User: The target is a MarR family DNA-binding transcriptional regulator from Betaproteobacteria.

Target sequence: MEKRTPPTLDQHLCFKLYSTSLKVTQLYKPILAPLNLTYPQYLVMVVLWQQEGLGIKGLAERLQQDSGSITPLVKRLEAEGYLVRDRDPNDERNRVLTLTDRGRKLRAEGLKVSEKIAEACAITAGDVERLAAGLDKLSSNLG

Starting binder: SMKLTPETVRRALATLGLWAVIVLLRENERSKDAAVRSLRRRVKAIYESVDDSTDEVQAKILALANQ

Here is the predicted structure of the unmutated complex.
Amino acid sequence: MEKRTPPTLDQHLCFKLYSTSLKVTQLYKPILAPLNLTYPQYLVMVVLWQQEGLGIKGLAERLQQDSGSITPLVKRLEAEGYLVRDRDPNDERNRVLTLTDRGRKLRAEGLKVSEKIAEACAITAGDVERLAAGLDKLSSNLG
Amino acid sequence: SMKLTPETVRRALATLGLWAVIVLLRENERSKDAAVRSLRRRVKAIYESVDDSTDEVQAKILALANQ
């Protein structure tokens, strides 16, 4: 008579991913507060610091989120003066996202955020390699 | 415990780009090796540019590592 018990919560891989993600979000809150940015707003800026000129759909694809979730973030960032939604010169029905001078200048503060996060995580370059490889493999398997 | 060298800079860029480079620089911030300290300063100066996009910064760091 063998007693069968499911894995405890601490033994679930999916919970480890979920809970670690929440901890990362909480870590960002006090670091982003002086910039008056939420974590999702910060991620929008990260994408635009790499590549301006995306539409809402392209931005949503980069962030792996629905366009409906992205539009409010973009409106808030536009109201703060970090980006504008311009008409696509080749298709007046499309809007593309470009940074203002203020949005480009905020990049320096974004680099400081990255440094503070790296410090708080106390993670080594070797840890980064192993974790990234594992996450890439899992993500690839999930399609 | 990963030493900052041109090769490990290239590895970091290939792994997770600038984010991985920042981690590598932090791991080596207390190094007394003159070459490590010099490379760290030069890489940090590149990514602290406020006018470059992330892609431009990463390309400049790669070019430095390939010298």
């Amino acid at each position: 008579m063998e007693k069968r018990t499911p894995p405890t919560l601490d033994q679930h891989l999916c919970f480890k991913l979920y809970s670690t993600s929440l901890k990362v979000t909480q870590l960002y809150k006090p670091i982003l507060a002086p910039l008056n940015l939420t974590y999702p707003q910060y991620l929008v800026m990260v994408v635009l610091w790499q590549q301006e000129g995306l539409g809402i759909k392209g931005l949503a694809e980069r962030l792996q989120q629905d366009s409906g979730s992205i539009t409010p973030l973009v409106k808030r960032l536009e109201a703060e003066g970090y980006l504008v939604r311009d008409r696509d010169p080749n298709d007046e029905r499309n809007r593309v996202l470009t940074l203002t001078d203020r949005g480009r200048k905020l990049r320096a503060e974004g680099l400081k955020v990255s440094e503070k996060i790296a410090e708080a995580c106390a993670i080594t370059a070797g840890d980064v390699e192993r974790l990234a490889a594992g996450l890439d493999k899992l993500s690839s398997n999930l399609g | 415990s990963m030493k900052l060298t041109p090769e490990t800079v290239r590895r970091a860029l290939a792994t997770l780009g600038l984010w991985a480079v920042i981690v590598l620089l932090r791991e080596n911030e207390r190094s007394k090796d003159a070459a490590v300290r010099s490379l760290r300063r030069r890489v940090k100066a590149i990514y602290e540019s406020v006018d470059d996009s992330t892609d431009e910064v990463q390309a400049k760091i790669l070019a430095l590592a390939n010298q």

Expert: Every structure and outcome here reflects a computational prediction of the interface, not a laboratory measurement.

User: Does M2K/L18R make the binder a weaker predicted binder? Its Met2 rests on target Ala125, and Leu18 grazes target Leu111.

Expert: Yes, far weaker, with no reliable pose predicted. Both mutations put positive charge beside nonpolar target residues, a plausible mismatch, though either could be responsible.

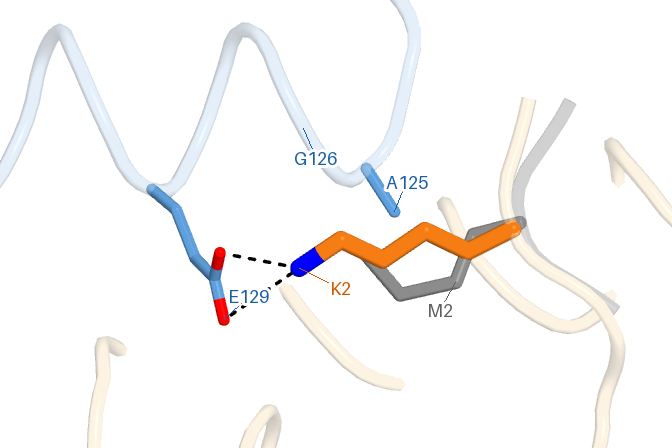
M2K near target Ala125 and Glu129, with the old side chain gray, the new one orange and target residues blue. The close-ups each come from a single predicted structure, whose polar contacts are dashed; a bond that most other predictions lack is treated as absent in the text.

User: What happens with W19F/S53N/D55N? Binder Trp19 packs against target Ile123, Ser53 skims target Trp49, Gln50 and Arg107, and Asp55 hydrogen-bonds to target Gln50.

Expert: Predicted binding deteriorates sharply, and the binder's placement becomes uncertain. A smaller ring or the loss of Asp55's charge might matter, but this mutant cannot separate them.

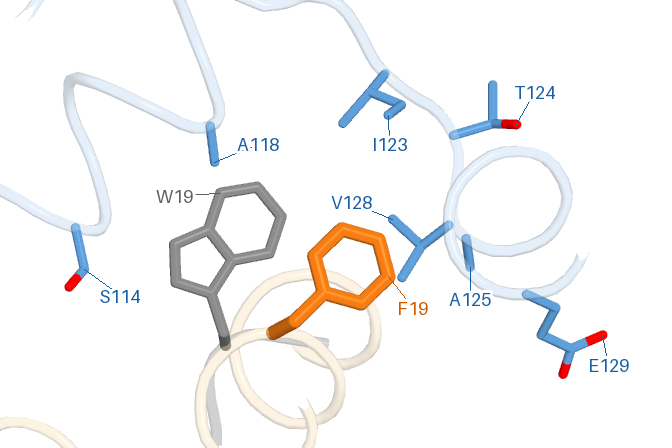
W19F, overlaid on the earlier design's pose, near target Ala118, Ile123 and Val128.

User: My colleague expects T15A/W19F/D55N to bind more poorly than the starting design. Besides those two earlier mutations, it changes Thr15, which lies against target Val128 and Glu129. Is that so?

Expert: The prediction agrees: much poorer, again without a dependable pose. The shared W19F and D55N both come under suspicion.

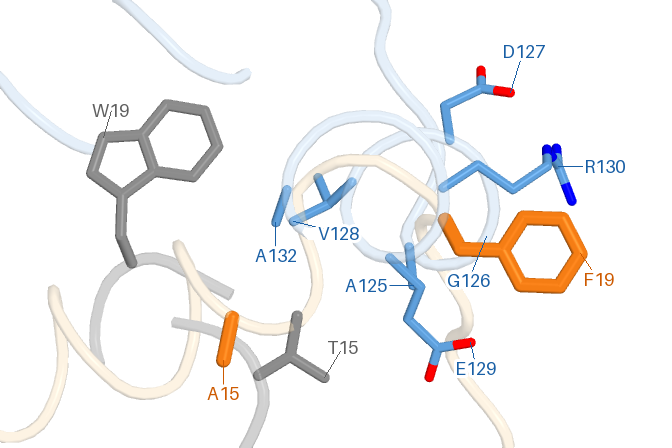
W19F/T15A, overlaid on the earlier design's pose, near target Val128, Glu129 and Ala132.

User: Weaker or stronger: E7D/L16A/W19F? Binder Glu7 has no lasting contact, Leu16 leans on target Val128, and Trp19 on target Ile123.

Expert: Stronger, as modelled, so this becomes the current lead. Phe19 settles against target Ile117 and Ala118, Ala16 only brushes Val128, and Asp7 stays clear. Binder Val23 gains target Ala125, while binder Arg26 loses its salt bridge to target Glu119. The trimmed side chains may let the helices fit together better. Phenylalanine is tolerated here, which shifts the earlier suspicion toward D55N.

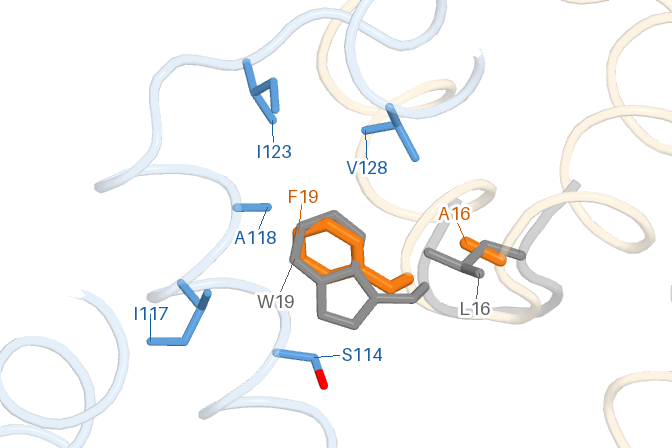
W19F/L16A beside target Ile117, Ala118 and Val128.

User: Assume F19Q/R26I/D55M is introduced. Besides Phe19, it replaces Arg26, lying on target Ala118 and Glu119, and Asp55, bonded to target Gln50. Is binding predicted to drop?

Expert: Yes, it is predicted to drop. Gln19 only grazes target Tyr28, Ile26 keeps just Ala118, and Met55 touches Gln50 without the hydrogen bond. Each gives something up, so the cost may be shared.

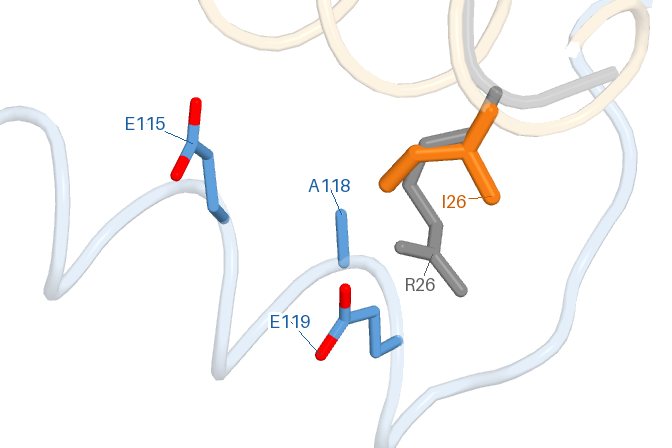
R26I beside target Glu115, Ala118 and Glu119.

User: What would you anticipate from R11L/F19L? Binder Arg11 forms a salt bridge with target Glu129, and Phe19 covers target Ile117 and Ala118.

Expert: A steep predicted decline, with no trustworthy pose. Leucine cannot pair with a carboxylate at 11, and may fill the space at 19 less well than a flat ring.

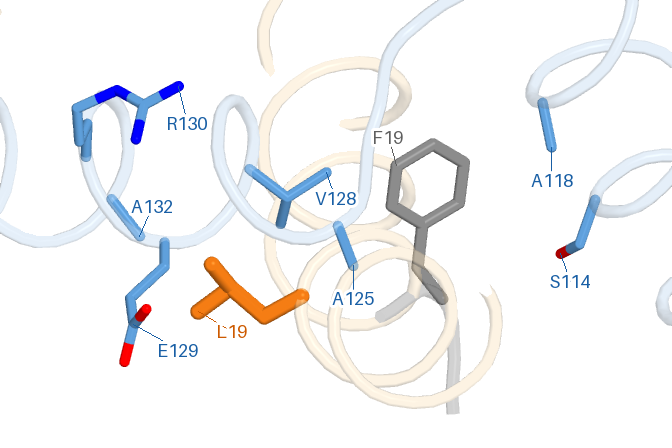
F19L, overlaid on the earlier design's pose, near target Ser114, Ala118 and Val128.

User: Would K32E/Y47M/S53T weaken predicted binding? Binder Lys32 has no stable contact, Tyr47 packs on target Leu111 and hydrogen-bonds to target Glu115, and Ser53 skims the target around Gln50.

Expert: It is predicted to be equivalent, so the current lead stays. Glu32 and Thr53 add no contacts. Met47 keeps Leu111 but loses Glu115, while binder Ile22 gains Leu111 and binder Glu48 no longer sits near the like-charged Glu115. Those changes may offset the missing hydrogen bond.

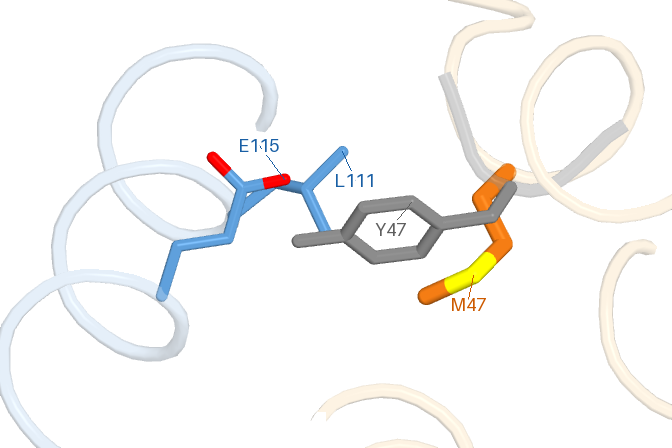
Y47M beside target Leu111 and Glu115.

User: What happens with V23H/E27S? Binder Val23 nestles against target Thr124, Ala125 and Val128, while Glu27 touches Thr124 and hydrogen-bonds to Ala125's backbone.

Expert: Binding probably deteriorates greatly, as no convincing complex is predicted. Histidine is bulky and polar for that nonpolar patch, and serine is likely too short to reach the backbone.

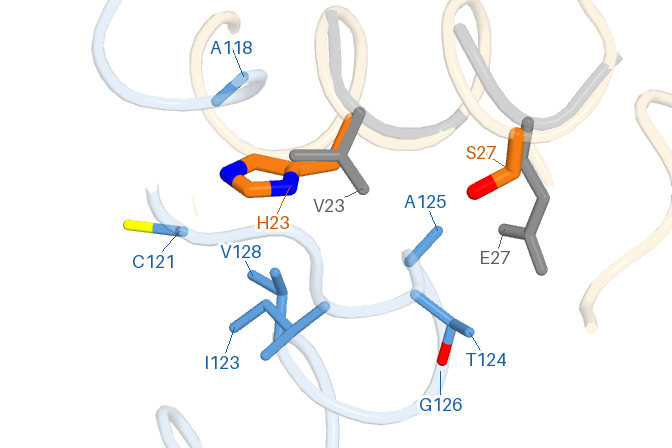
V23H/E27S near target Thr124, Ala125 and Val128.

User: Is my colleague right that F19L/I22E/D52E should trail the current lead? Binder Phe19 sits on target Ile117 and Ala118, Ile22 on target Glu115, and Asp52 makes a backbone hydrogen bond with target Arg107.

Expert: Yes, by a wide predicted margin, and the pose is unresolved. Glu22 would bring negative charge up to Glu115, and F19L again removes the ring.

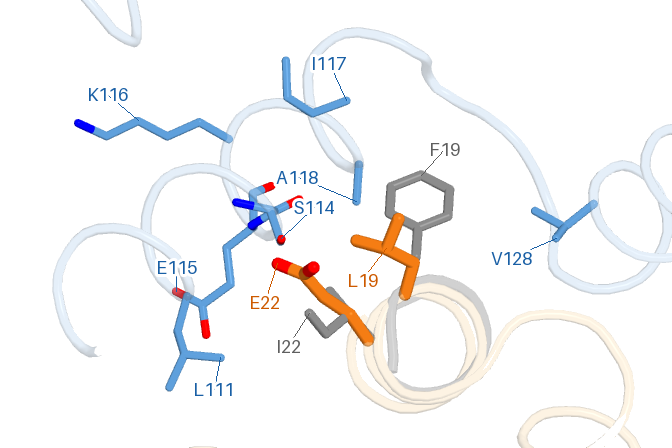
F19L/I22E, overlaid on the earlier design's pose, near target Glu115, Ile117 and Ala118.

User: Weaker or stronger: Y47L/V50A? Binder Tyr47 contacts target Leu111 and Glu115, and Val50 brushes target Arg107 and Ala108.

Expert: Neither, by prediction, and the current lead stands. Leu47 retains Leu111, which binder Ile22 also picks up. Ala50 falls out of contact, and binder Thr15 leaves target Val128. As with methionine, nonpolar packing at 47 seems sufficient without tyrosine's hydroxyl.

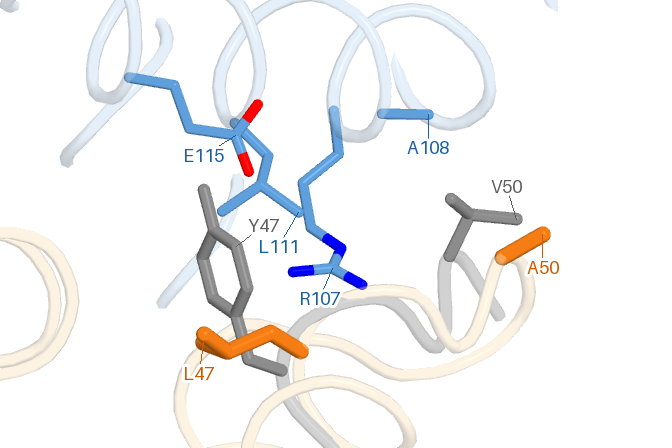
Y47L/V50A beside target Arg107, Leu111 and Glu115.

User: Assume A20V/E27D/D52E goes in. Binder Ala20 grazes target Val128, Glu27 bonds to the backbone of target Ala125, and Asp52's backbone bonds to target Arg107. Is a drop predicted?

Expert: Yes, a large one, leaving no credible pose. Aspartate keeps the charge at 27 but is a carbon shorter, so reach may matter. Crowding by Val20 or the recurring D52E could also contribute.

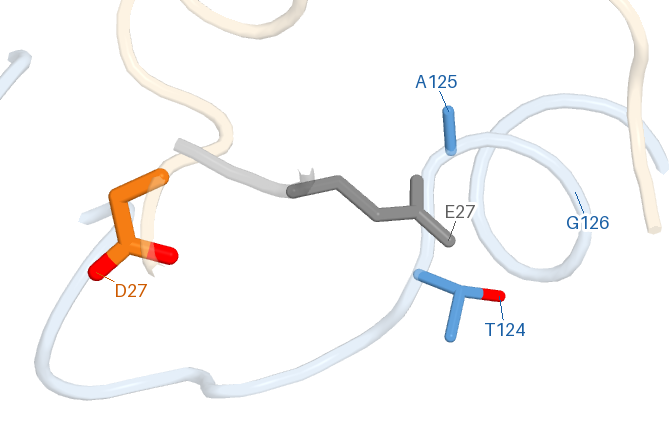
E27D near target Thr124, Ala125 and Gly126.

User: What would you expect of R11K/V23Y/Y47I? Binder Arg11 pairs with target Glu129, Val23 sits on target Thr124, Ala125 and Val128, and Tyr47 on target Leu111 and Glu115.

Expert: A marked predicted decline. Lys11 preserves the salt bridge, Ile47 keeps Leu111, and Tyr23 spreads over target Ala118, Cys121, Ile123, Ala125 and Val128. However, binder Phe19 loses Ala118 and binder Thr15 loses Val128. The large ring at 23 may be displacing its neighbors, so broader contact need not mean a better fit.

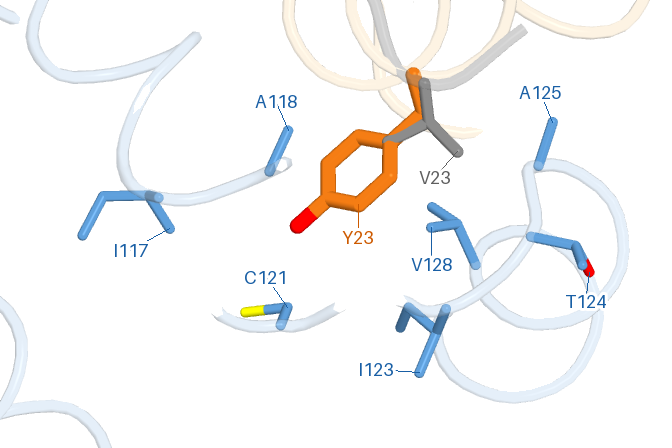
V23Y among target Ala118, Cys121, Ile123 and Val128.

User: Does A20G/Y47L/D52L make a weaker predicted binder? Binder Ala20 skims target Val128, Tyr47 meets target Leu111 and Glu115, and Asp52's backbone bonds to target Arg107.

Expert: It is in fact predicted to be stronger, and becomes the current lead. Gly20 still skims Val128, Leu52 keeps the backbone bond, and Leu47 shares Leu111 with binder Ile22. Binder Thr15 loosens from target Val128 and Glu129. Since Y47L made no net difference alongside V50A, Gly20 or Leu52 may be helping, though the contacts don't show how.

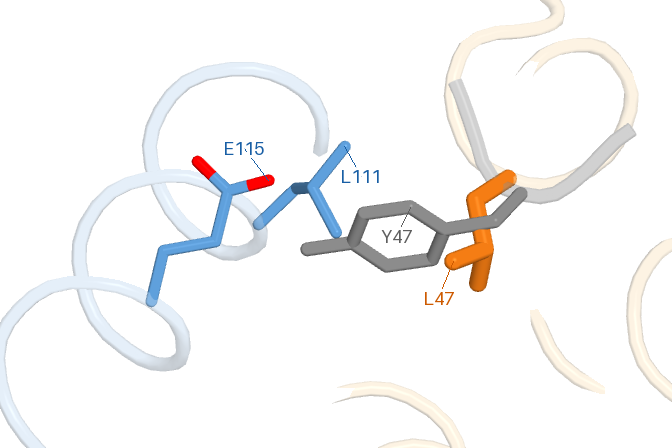
Y47L beside target Leu111 and Glu115.

User: What happens with R11W/L24F/T54D? Binder Arg11 pairs with target Glu129, and Leu24 touches target Ala125. Thr54 rests on target Gln50 and shares a backbone hydrogen bond with target Trp49.

Expert: Modelled binding deteriorates badly. Trp11 lies on Ala125 and Glu129 without a salt bridge, and Phe24 stays on Ala125. Asp54 keeps the Trp49 bond and adds a salt bridge to target Arg107, whose backbone partner switches from binder Leu52 to Leu47. Binder Ile22 loses target Leu111, and binder Val23 loses target Ile123. The new charge pair apparently cannot repay these losses.

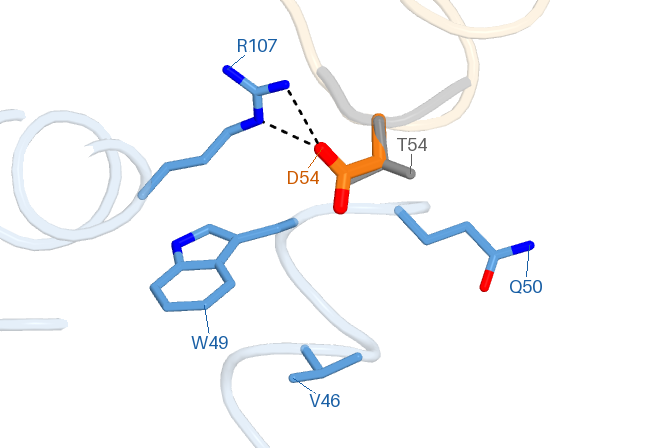
T54D beside target Trp49, Gln50 and Arg107.

User: My colleague expects poorer binding from R26N/E27L/L52W. Binder Arg26 lies along target Ala118 and Glu119, Glu27 bonds to target Ala125's backbone, and Leu52 to target Arg107. Do you agree?

Expert: Yes, it is predicted to be far poorer, with no settled pose. Leu27's side chain cannot accept a hydrogen bond, and Asn26 lacks arginine's length and charge. The bulk of Trp52 may add trouble.

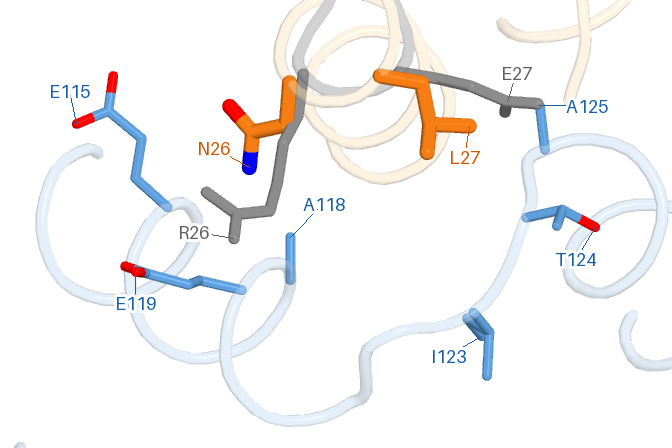
E27L/R26N near target Glu119, Thr124 and Ala125.

User: Weaker or stronger: F19W/V23A/L47S? Binder Phe19 covers target Ile117 and Ala118, Val23 spans target Ile123 through Ala125 plus Val128, and Leu47 meets target Leu111.

Expert: Much weaker in the prediction, which finds no firm placement. The starting design accommodates Trp19, so the nonpolar surface lost at 23 and 47 is the likelier cause.

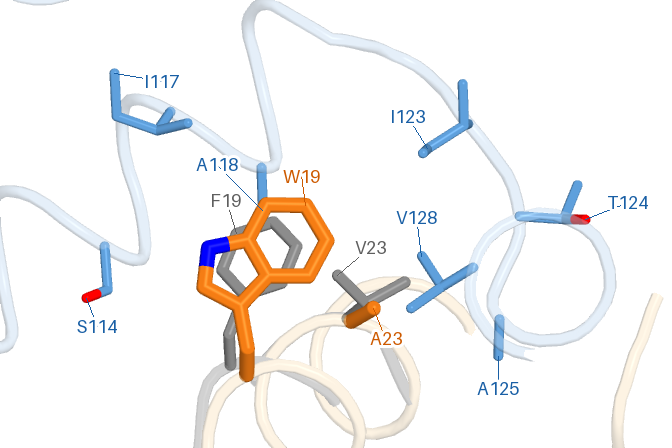
F19W/V23A near target Ile117, Ala118, Ile123 and Val128.

User: Assume M2V/E27I/L52Q is made. Binder Met2 touches target Ala125, Glu27 bonds to that residue's backbone, and Leu52 bonds to target Arg107. Is binding predicted to fall?

Expert: Yes, heavily, and the pose cannot be trusted. Every mutant replacing Glu27 fares this way, suggesting its hydrogen bond matters, although other mutations always accompany the change.

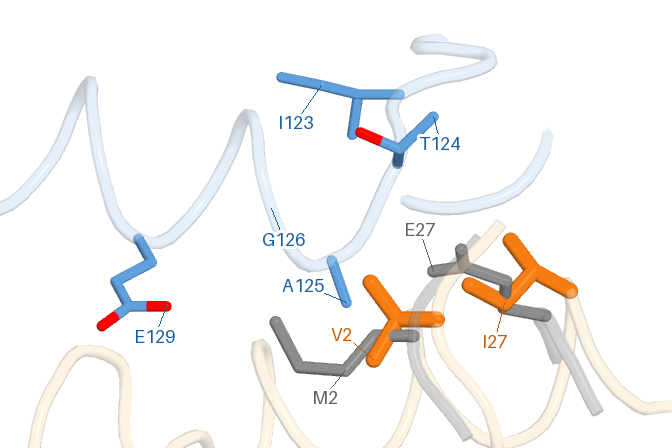
M2V/E27I near target Thr124, Ala125 and Glu129.

User: What would you anticipate from T15A/S53N? Binder Thr15 now only brushes target Glu129 and Ala132, and Ser53 target Trp49 and Arg107.

Expert: A predicted improvement, making this the current lead. Ala15 packs against Glu129, while Asn53 remains peripheral. Alanine favors helices and may allow a closer approach, though neither mutation is isolated. Both also appear in the poor D55N mutants, which further implicates D55N.

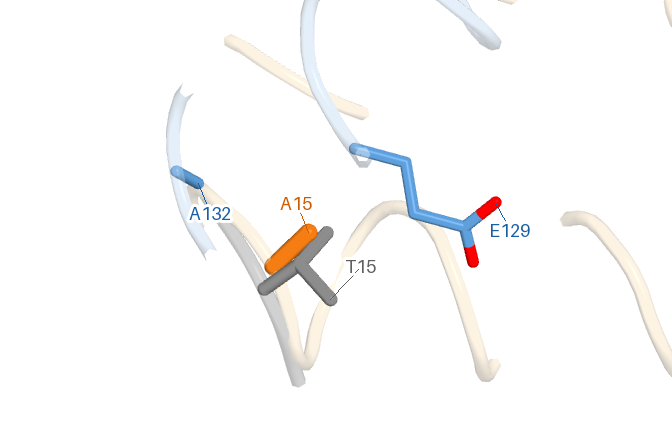
T15A beside target Glu129 and Ala132.

User: Would V23A/R26E/N53S weaken predicted binding? Binder Val23 sits on target Ile123 through Ala125 and Val128, Arg26 on target Ala118 and Glu119, and Asn53 skims target Trp49 and Arg107.

Expert: Yes, severely, with no reliable pose predicted. Ala23 probably leaves a gap, and Glu26 would face the like-charged Glu119. N53S merely restores a serine that earlier leads tolerate.

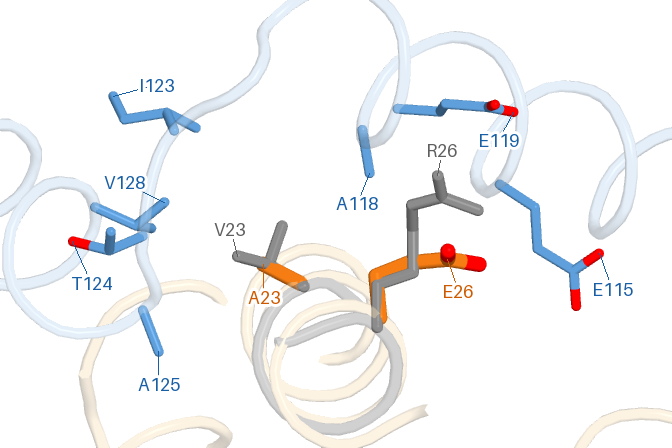
V23A/R26E near target Glu119, Ile123 and Val128.

User: Which design is best overall, and what does this target want?

Expert: The best carries E7D/T15A/L16A/W19F/A20G/Y47L/D52L/S53N. It has a confidently modelled interface and far better predicted binding than the start.

Final binder: SMKLTPDTVRRALAAAGLFGVIVLLRENERSKDAAVRSLRRRVKAILESVDLNTDEVQAKILALANQ

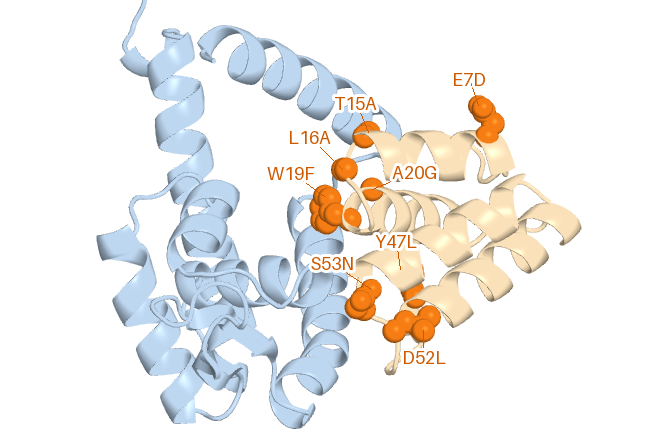
The final complex, with the target pale blue, the binder pale orange and side chains differing from the start as orange spheres.

Because mutations come in groups, each preference is an inference. The predictions favor a closely fitted nonpolar center on the binder: Phe19 on target Ile117 and Ala118, Val23 on target Ile123 through Ala125 and Val128, and Ile22 and Leu47 on target Leu111. Small residues suit binder positions 15, 16 and 20.

Around that center, they favor binder Arg11 and Lys44 pairing with target Glu129 and Glu115, Arg26 beside target Glu119, and Glu27 reaching target Ala125's backbone. Further along, binder Asp55 bonds to target Gln50, while the backbones of binder Ser49, Leu52 and Thr54 hold target Arg107 and Trp49.

They disfavor shrinking or enlarging Val23, losing the ring at 19, placing acids at 22 or 26, and replacing Arg11, Glu27 or Asp55, even with close chemical relatives.